Redesigning a minibinder against a PqqD family protein, mutant by mutant

The target is a PqqD family protein from the Erythrobacter/Porphyrobacter group, and the binder is an 88-residue minibinder. Every structure and every binding outcome described here comes from computation, not from an experiment.

Target sequence: MTDILDQTWRIDDDAVANKVGEETVILHMTSGIYFGLDEIGTLLWEGLKSGATPAAVCNAIVEEYDIERATVESDLRTFLAELAENQLISHA

Starting binder sequence: SEKAVKKARKVLKKKLKELGRKQAKRLGDYDEESEKEIDRVVEKMLEEVEPFLRSFDDEKALEDYLKRGEIKGIYFPSSKKKIKRKKR

Backbone model:
Amino acid sequence: MTDILDQTWRIDDDAVANKVGEETVILHMTSGIYFGLDEIGTLLWEGLKSGATPAAVCNAIVEEYDIERATVESDLRTFLAELAENQLISHA
Amino acid sequence: SEKAVKKARKVLKKKLKELGRKQAKRLGDYDEESEKEIDRVVEKMLEEVEPFLRSFDDEKALEDYLKRGEIKGIYFPSSKKKIKRKKR
């Protein structure tokens, strides 16, 4: 079974997202629910939009920011689960 | 109808501004400059979603859609402040 960090994820076509500062504001049009992403969530979102795996996003975060890899990996798993649960992303 | 779409746009504008302000206040970053940025982004988003608002079969369907509007945050569980870059 492939690790979710190594999978390719697709952003839902009905998610309208825009950056405000270093964070993200999203309206999921079909559900009518509004979402806010913090800075890490924004980095993940932008990475997925460009076709990167979450693992690649994790590597970029650890390389650029003062944060432990284990923390990033754990929180990215949580982010992916939350995004998928809310239909903002799905397996590609 | 055009009137119904204008009403829907106002509802979405209010919610999107609410979300933007909530995001800025979460870390104590809310100020006049962030309000201006929120206004710009919200207007851009309203233009992006307008075709969807016009796609509803009737005004009741659009009205029912607008009753949603839950706001959720999906945040980095360990972060209480902005992450710091390591170096240049």

The site on the target combines strands (V16 to V20, E23 to L27 and G32 to L37) with nearby helices and loops. It offers greasy side chains such as V25, L27 and Y34, exposed strand backbone, and many acids, among them E23, E39, E64 and D75. In the starting model, the binder's helices 1 and 2 cover the strands, its strand 1 (E70 to I74) pairs with the target's G32 to G36 stretch, and its C-terminal tail runs past the acids. Each mutant below is built on the parent, the best design so far. If it is predicted to bind better, it becomes the new parent with all its mutations; otherwise they are all dropped.

1. Relative to the parent, L16M, M45D and Y65V together seem to strongly disfavor complex formation with the target, according to the prediction. In the parent, L16 on helix 1 rests against the target's Y34. M45 on helix 2 sits among V16, N18, V25 and I26, and Y65 on helix 3 touches M29 and G32 and hydrogen-bonds to the backbone of M29. The mutant gets no reliable placement, so its new contacts can't be read. One plausible factor is D45, which would put a negative charge in a largely greasy patch.

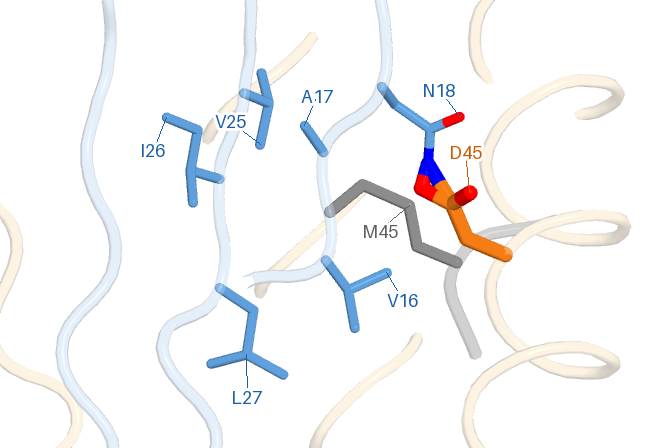
Close-up of M45D, with target residues V16, N18, V25 and I26 among those drawn (old side chain gray, new one orange, target blue). These views use one predicted model apiece and draw its polar contacts as dashes; the discussion ignores those that don't recur across predictions.

2. With Y75R, I83F and R85K in place, predicted binding falls. All three sit in the C-terminal loop. R75 keeps Y75's contact with the target's D38 but loses L37. F83 holds on to I40 and Y65 and adds I67. K85 keeps the salt bridge with E64 and adds one with E39. Away from the mutations, E48 loses its hydrogen bond to N18. On balance, these contacts don't explain the drop.

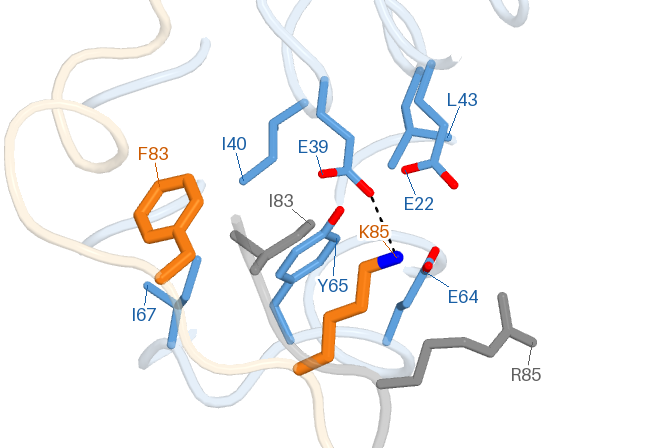
Close-up of I83F and R85K, with target residues E39, I40, E64, Y65 and I67 among those drawn.

3. The mutant with L19A, Y65W, I74L and I83V is likely a much poorer binder than the parent, by the model's estimate. On helix 1, L19 packs against the target's V25, Y34, F35 and G36, while A19 only grazes Y34. W65 keeps Y65's contacts and adds L27. L74, on strand 1, keeps its backbone pairing with G36 but loses E82, and V83 loses I40. The shrinkage at position 19 may matter most, since alanine offers little greasy surface, but the four mutations are not tested apart.

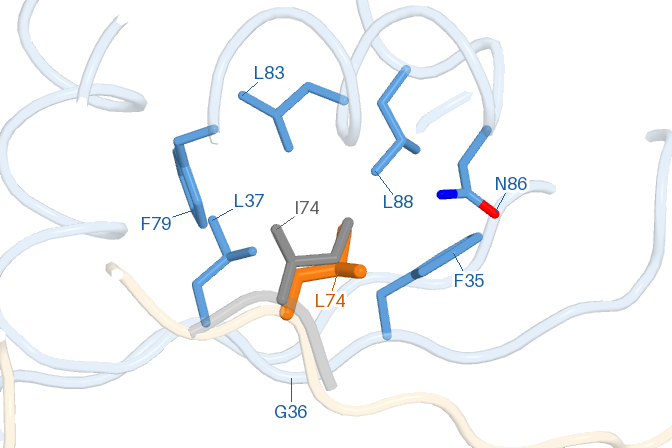
Close-up of I74L, with target residues F35, G36, L37 and F79 among those drawn.

4. Relative to the parent, R26Q, M45Q, E48F and S78M seem to strongly disfavor the predicted complex. In the parent, R26 on helix 1 forms a salt bridge with the target's E23. On helix 2, M45 fills its spot by V16, N18, V25 and I26, while E48 touches V16 and hydrogen-bonds to N18. S78, in the tail, hydrogen-bonds to D75. Again the model offers no trustworthy pose. Glutamine can't replace arginine's charge opposite E23, which may contribute.

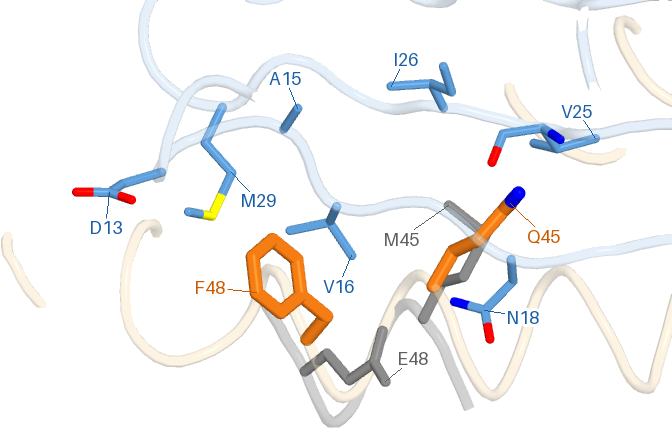
Close-up of M45Q and E48F, laid onto the earlier design's pose, with target residues V16, N18, V25 and I26 among those drawn.

5. With L12V, D29R and I74L in place, predicted binding rises, and this mutant becomes the parent. V12, on helix 1, makes only light contact with the target's L27 and Y34. R29, in the loop after helix 1, forms a salt bridge with E39, where D29 had no steady partner. L74 keeps F35, L37 and the backbone pairing with G36, but gives up F79 and E82. Swapping a negative charge for a positive one near an acidic target residue is a likely help, though the three mutations arrive together.

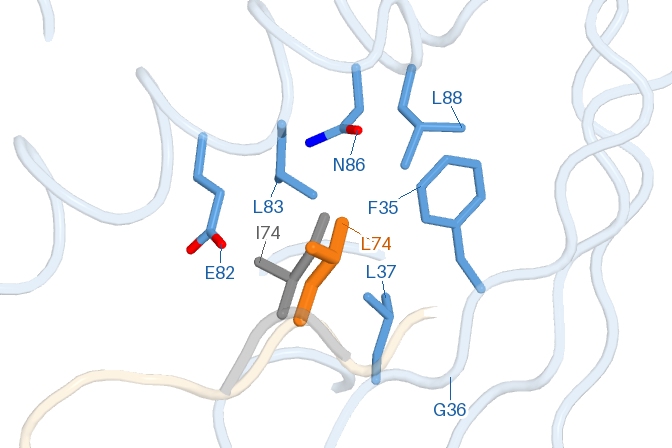
Close-up of I74L, with target residues F35, G36, L37 and E82 among those drawn.

6. The mutant with E70K, L74I and Y75R is likely on par with the parent, as modelled. K70, on strand 1, keeps the backbone pairing with the target's Y34. I74 keeps F35, L37 and the pairing with G36, and reaches F79, E82 and L83 as well. R75 adds a salt bridge to the existing contact with D38. Elsewhere, Q23 loses its hydrogen bond to E23 and G69 its backbone bond with G32, which may offset those gains. The parent keeps E70, L74 and Y75.

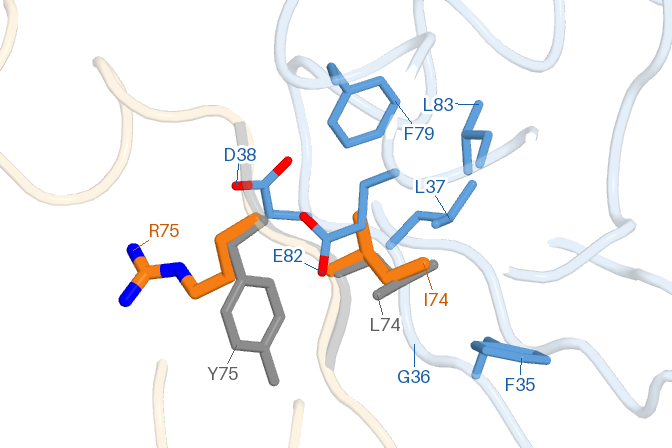
Close-up of L74I and Y75R, with target residues F35, L37, D38, F79 and E82 among those drawn.

7. Relative to the parent, L19I, R26Q and R68Q seem to disfavor complex formation in the prediction. I19 still packs on the target's V25 and Y34 but loses F35 and G36. Q26 has no steady contact where R26 had its salt bridge with E23. At the end of helix 3, Q68 only brushes S31 and G32, without R68's hydrogen bond to the backbone of S31. The lost charge pairing at position 26 is a reasonable suspect, but not an isolated one.

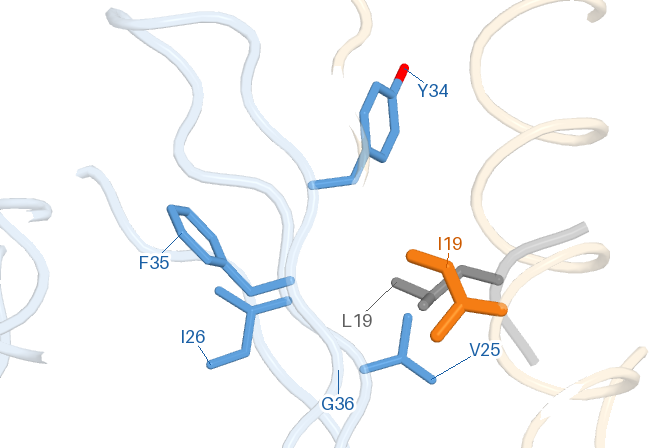
Close-up of L19I, with target residues V25, Y34, F35 and G36 among those drawn.

8. With G20W, G69F, Y75K and K84H in place, predicted binding falls sharply. W20, on helix 1, packs on the target's V25 and hydrogen-bonds to Y34. F69 touches L27 but loses G69's backbone bond with G32. K75 has no steady contact, unlike Y75 with D38, while H84 keeps the backbone bond with D66. The whole pose shifts, and L19 loses F35 and G36. Replacing two glycines with bulky aromatics may be what pushes the binder out of place.

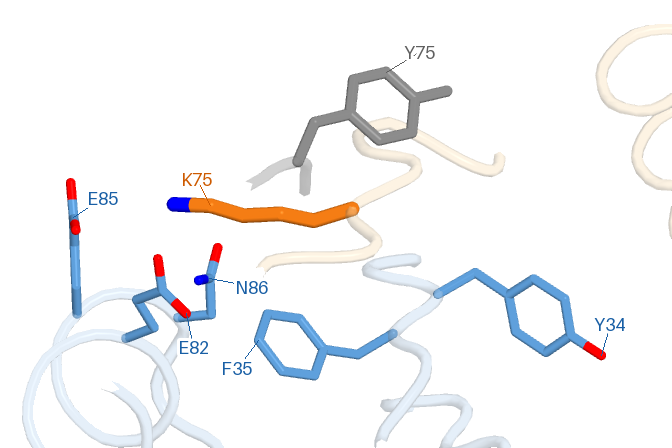
Close-up of Y75K, with the old binder laid onto the new pose and target residues Y34, F35, E82 and N86 among those drawn.

9. The mutant with E48L, G69A and S79R is likely on par with the parent, by prediction. L48, on helix 2, keeps the contact with the target's V16. A69 trades the backbone bond with G32 for packing on Y34. In the tail, R79 loses S79's hydrogen bond to D38 and barely reaches T71, while R85 gains a salt bridge with E22. Gains and losses seem to cancel, and the parent is unchanged.

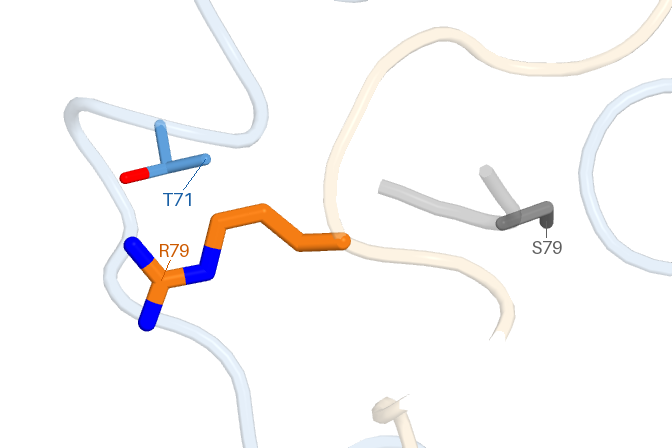
Close-up of S79R, with the old binder laid onto the new pose and target residue T71 drawn.

10. Relative to the parent, L19F, Q23I, R26D and V49Y seem to strongly disfavor the modelled complex. F19 keeps all of L19's partners on the target: V25, Y34, F35 and G36. I23 touches E23 but loses Q23's hydrogen bonds to E23 and to the backbone of L37. D26 has no steady contact, and Y49, on helix 2, loses V16. A likely problem is D26, which swaps a salt bridge with E23 for a like charge.

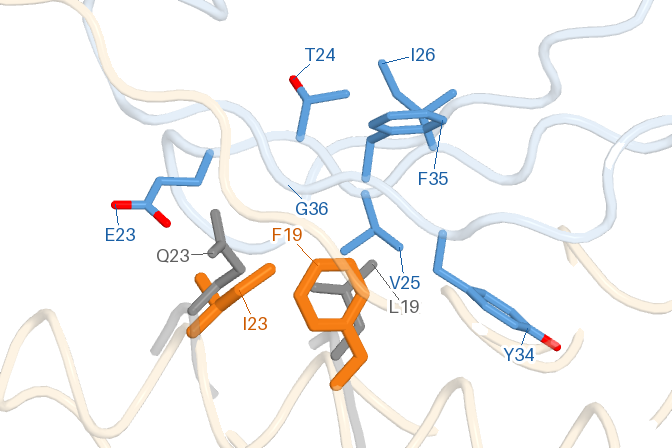
Close-up of L19F and Q23I, with target residues E23, V25, Y34, F35 and G36 among those drawn.

11. With G20A, L74F, S78L and I83A in place, predicted binding falls. A20 changes little. F74 gains contacts with the target's F79, E82 and L83 while keeping F35, L37 and the pairing with G36. L78 packs on I67, V72 and D75, but S78's hydrogen bonds to D75 are gone. A83 only grazes Y65 and loses I67. The loss of polar contact at D75 and of greasy surface at position 83 may outweigh what F74 gains.

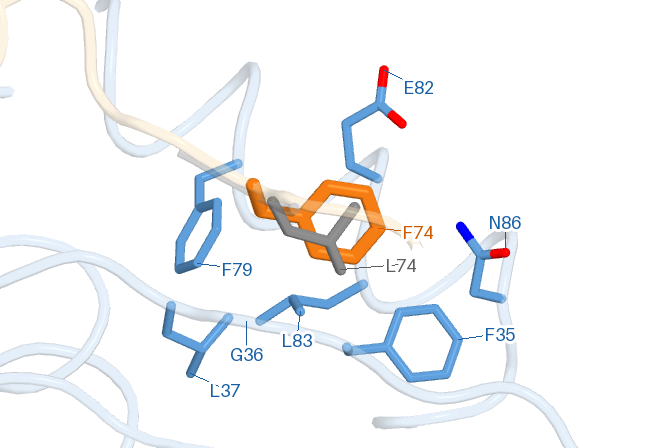
Close-up of L74F, with target residues F35, L37, F79, E82 and L83 among those drawn.

12. The mutant with R26V, R68E, F76H and R85M is likely a poorer binder than the parent, as computed. V26 loses the salt bridge with the target's E23, and M85 loses those with E39 and E64, keeping only Y65. E68 no longer hydrogen-bonds to the backbone of S31. In the tail, H76 keeps F79 and touches D38, but loses its backbone bond to D38 and its packing on I40, D75 and L76. Two uncharged side chains facing glutamates are a probable part of the cost.

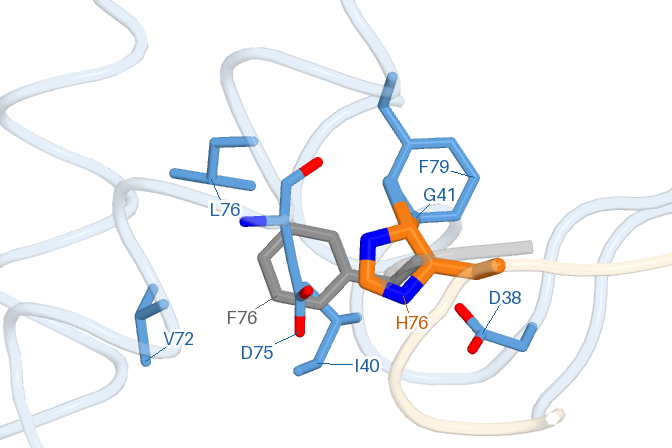
Close-up of F76H, with target residues D38, I40, D75, L76 and F79 among those drawn.

13. Relative to the parent, K15F, Y65W, R68Q and G73I seem to favor complex formation, again in prediction, so all four are carried forward. F15, on helix 1, stays against the target's Y34. W65 packs on L27 and G32 and keeps the hydrogen bond to the backbone of M29. Q68 keeps the one to the backbone of S31. I73, on strand 1, packs on G36, which G73 barely met. The added aromatic and greasy surface is a plausible reason, though no single mutation can be credited.

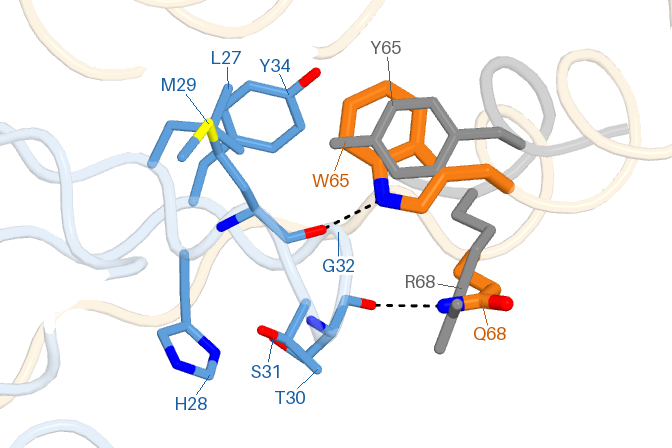
Close-up of Y65W and R68Q, with target residues L27, M29, S31 and G32 among those drawn.

14. With E37T, L74Y and S79R in place, predicted binding falls. E37, on helix 2, packs on the target's V20 and hydrogen-bonds to the backbone of G21; T37 only grazes V20. Y74 keeps F35, F79 and E82 and gains a hydrogen bond to N86, but loses L37. R79 gives up the hydrogen bond to D38 and packs on I67. Threonine is shorter than glutamate, which may explain the lost hold on G21.

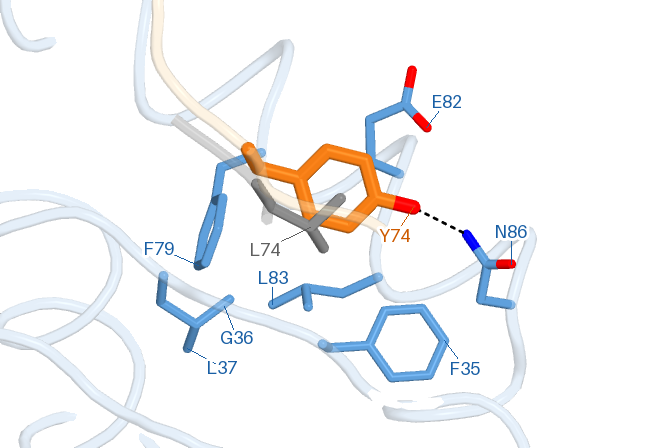
Close-up of L74Y, with target residues F35, L37, F79, E82 and N86 among those drawn.

15. The mutant with L19N, E37G, I71F and R85L is likely a much poorer binder than the parent, on the model's evidence. N19 only grazes the target's Y34, losing V25, F35 and G36. G37 loses the hydrogen bond to the backbone of G21. F71, on strand 1, gains packing on Y34 and F35. L85 touches E64 and Y65 but forms none of R85's salt bridges with E22, E39 and E64. A polar side chain at 19 and a missing charge at 85 both look costly, though they are not separated.

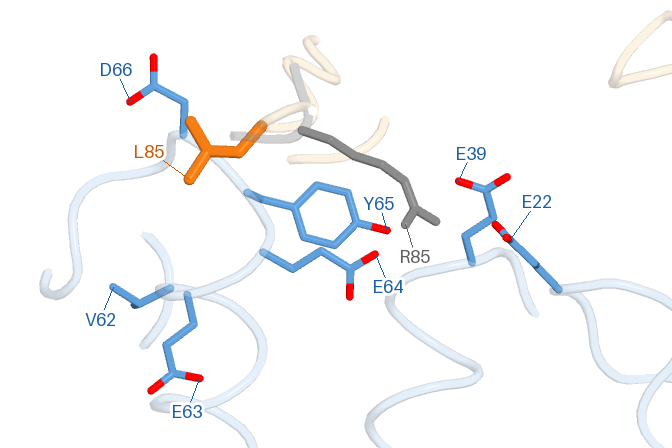
Close-up of R85L, with target residues E22, E39, E64 and Y65 among those drawn.

16. Relative to the parent, Q23N, G69T, K72M and S78L seem to strongly disfavor the predicted complex. N23 still touches the target's E23 but loses both of Q23's hydrogen bonds, to E23 and to the backbone of L37. T69 changes little. M72, on strand 1, keeps its packing on I33 and F35 and its backbone pairing, but not K72's hydrogen bond to N86. L78 packs on I40 and I67 in place of hydrogen bonds to D75. The shared theme is lost polar contact, a likely but unproven cause.

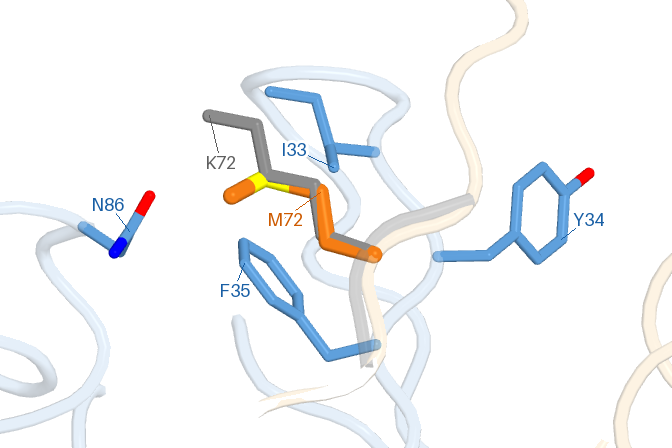
Close-up of K72M, with target residues I33, Y34, F35 and N86 drawn.

17. With E70D, L74I and F76P in place, predicted binding falls. D70 keeps the backbone pairing with the target's Y34 but loses I33. I74 keeps L37, F79, E82 and the pairing with G36, but not F35. P76 packs on D75, T78 and F79, losing the backbone bond to D38 and the contacts with I40, I61 and L76. Proline has no aromatic ring to fill phenylalanine's place, which may be a large part of it.

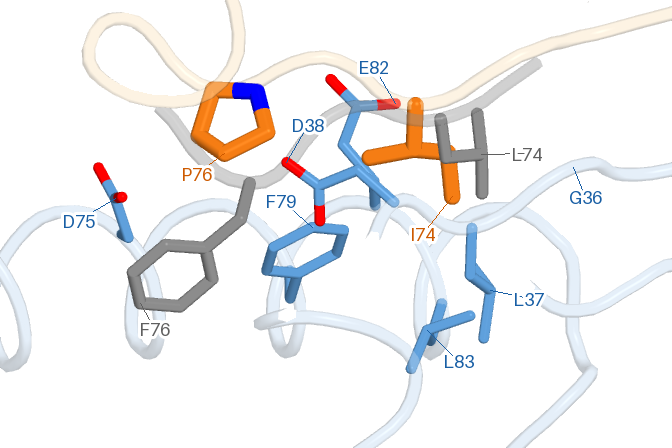
Close-up of L74I and F76P, with target residues L37, D38, D75, F79 and E82 among those drawn.

The best design overall is the mutant from paragraph 13. It differs from the start by L12V, K15F, D29R, Y65W, R68Q, G73I and I74L, and it is predicted to bind far better than the starting design.

Final binder sequence: SEKAVKKARKVVKKFLKELGRKQAKRLGRYDEESEKEIDRVVEKMLEEVEPFLRSFDDEKALEDWLKQGEIKILYFPSSKKKIKRKKR

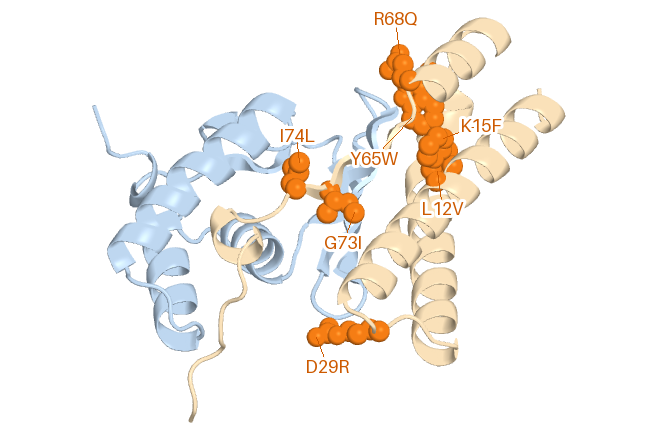
The whole final complex, target pale blue and binder pale orange, with the side chains that differ from the start as orange spheres.

What does this target want from a binder? The predictions favor a greasy helical face over its strands. Position 19 looks best as leucine: alanine, isoleucine, phenylalanine and asparagine all appear only in mutants that fall, even though phenylalanine keeps the contacts. M45 belongs in the patch around V16, V25 and I26, where aspartate and glutamine both coincide with large drops. Position 65 suits a large aromatic. Tryptophan is in the best design, but it also appears in a mutant that fails badly, so it can't rescue poor changes elsewhere.

The acids call for well-placed positive charge. R26 facing E23, and R85 facing E22, E39 and E64, are worth keeping, since no replacement at either comes with a gain. Even lysine at 85, which keeps its charge, sits in a mutant that falls. R29 arrives with an improvement, but its salt bridge is not among the contacts of the final model, so its value is less certain.

Polar grips matter too: Q23 on E23 and the backbone of L37, E37 on the backbone of G21, and S78 on D75. Strand 1 should keep its backbone pairing with the target, with leucine or isoleucine at 74; phenylalanine and tyrosine there bring extra contacts but no predicted gain. In the tail, F76 and I83 look best left as they are.

The things to avoid are charge or polarity in the greasy patches, acids facing E23, and bulky aromatics in place of G20 and G69. Most of these mutations were made in groups, so these are well-supported leads rather than isolated effects. More contacts alone do not guarantee better predicted binding.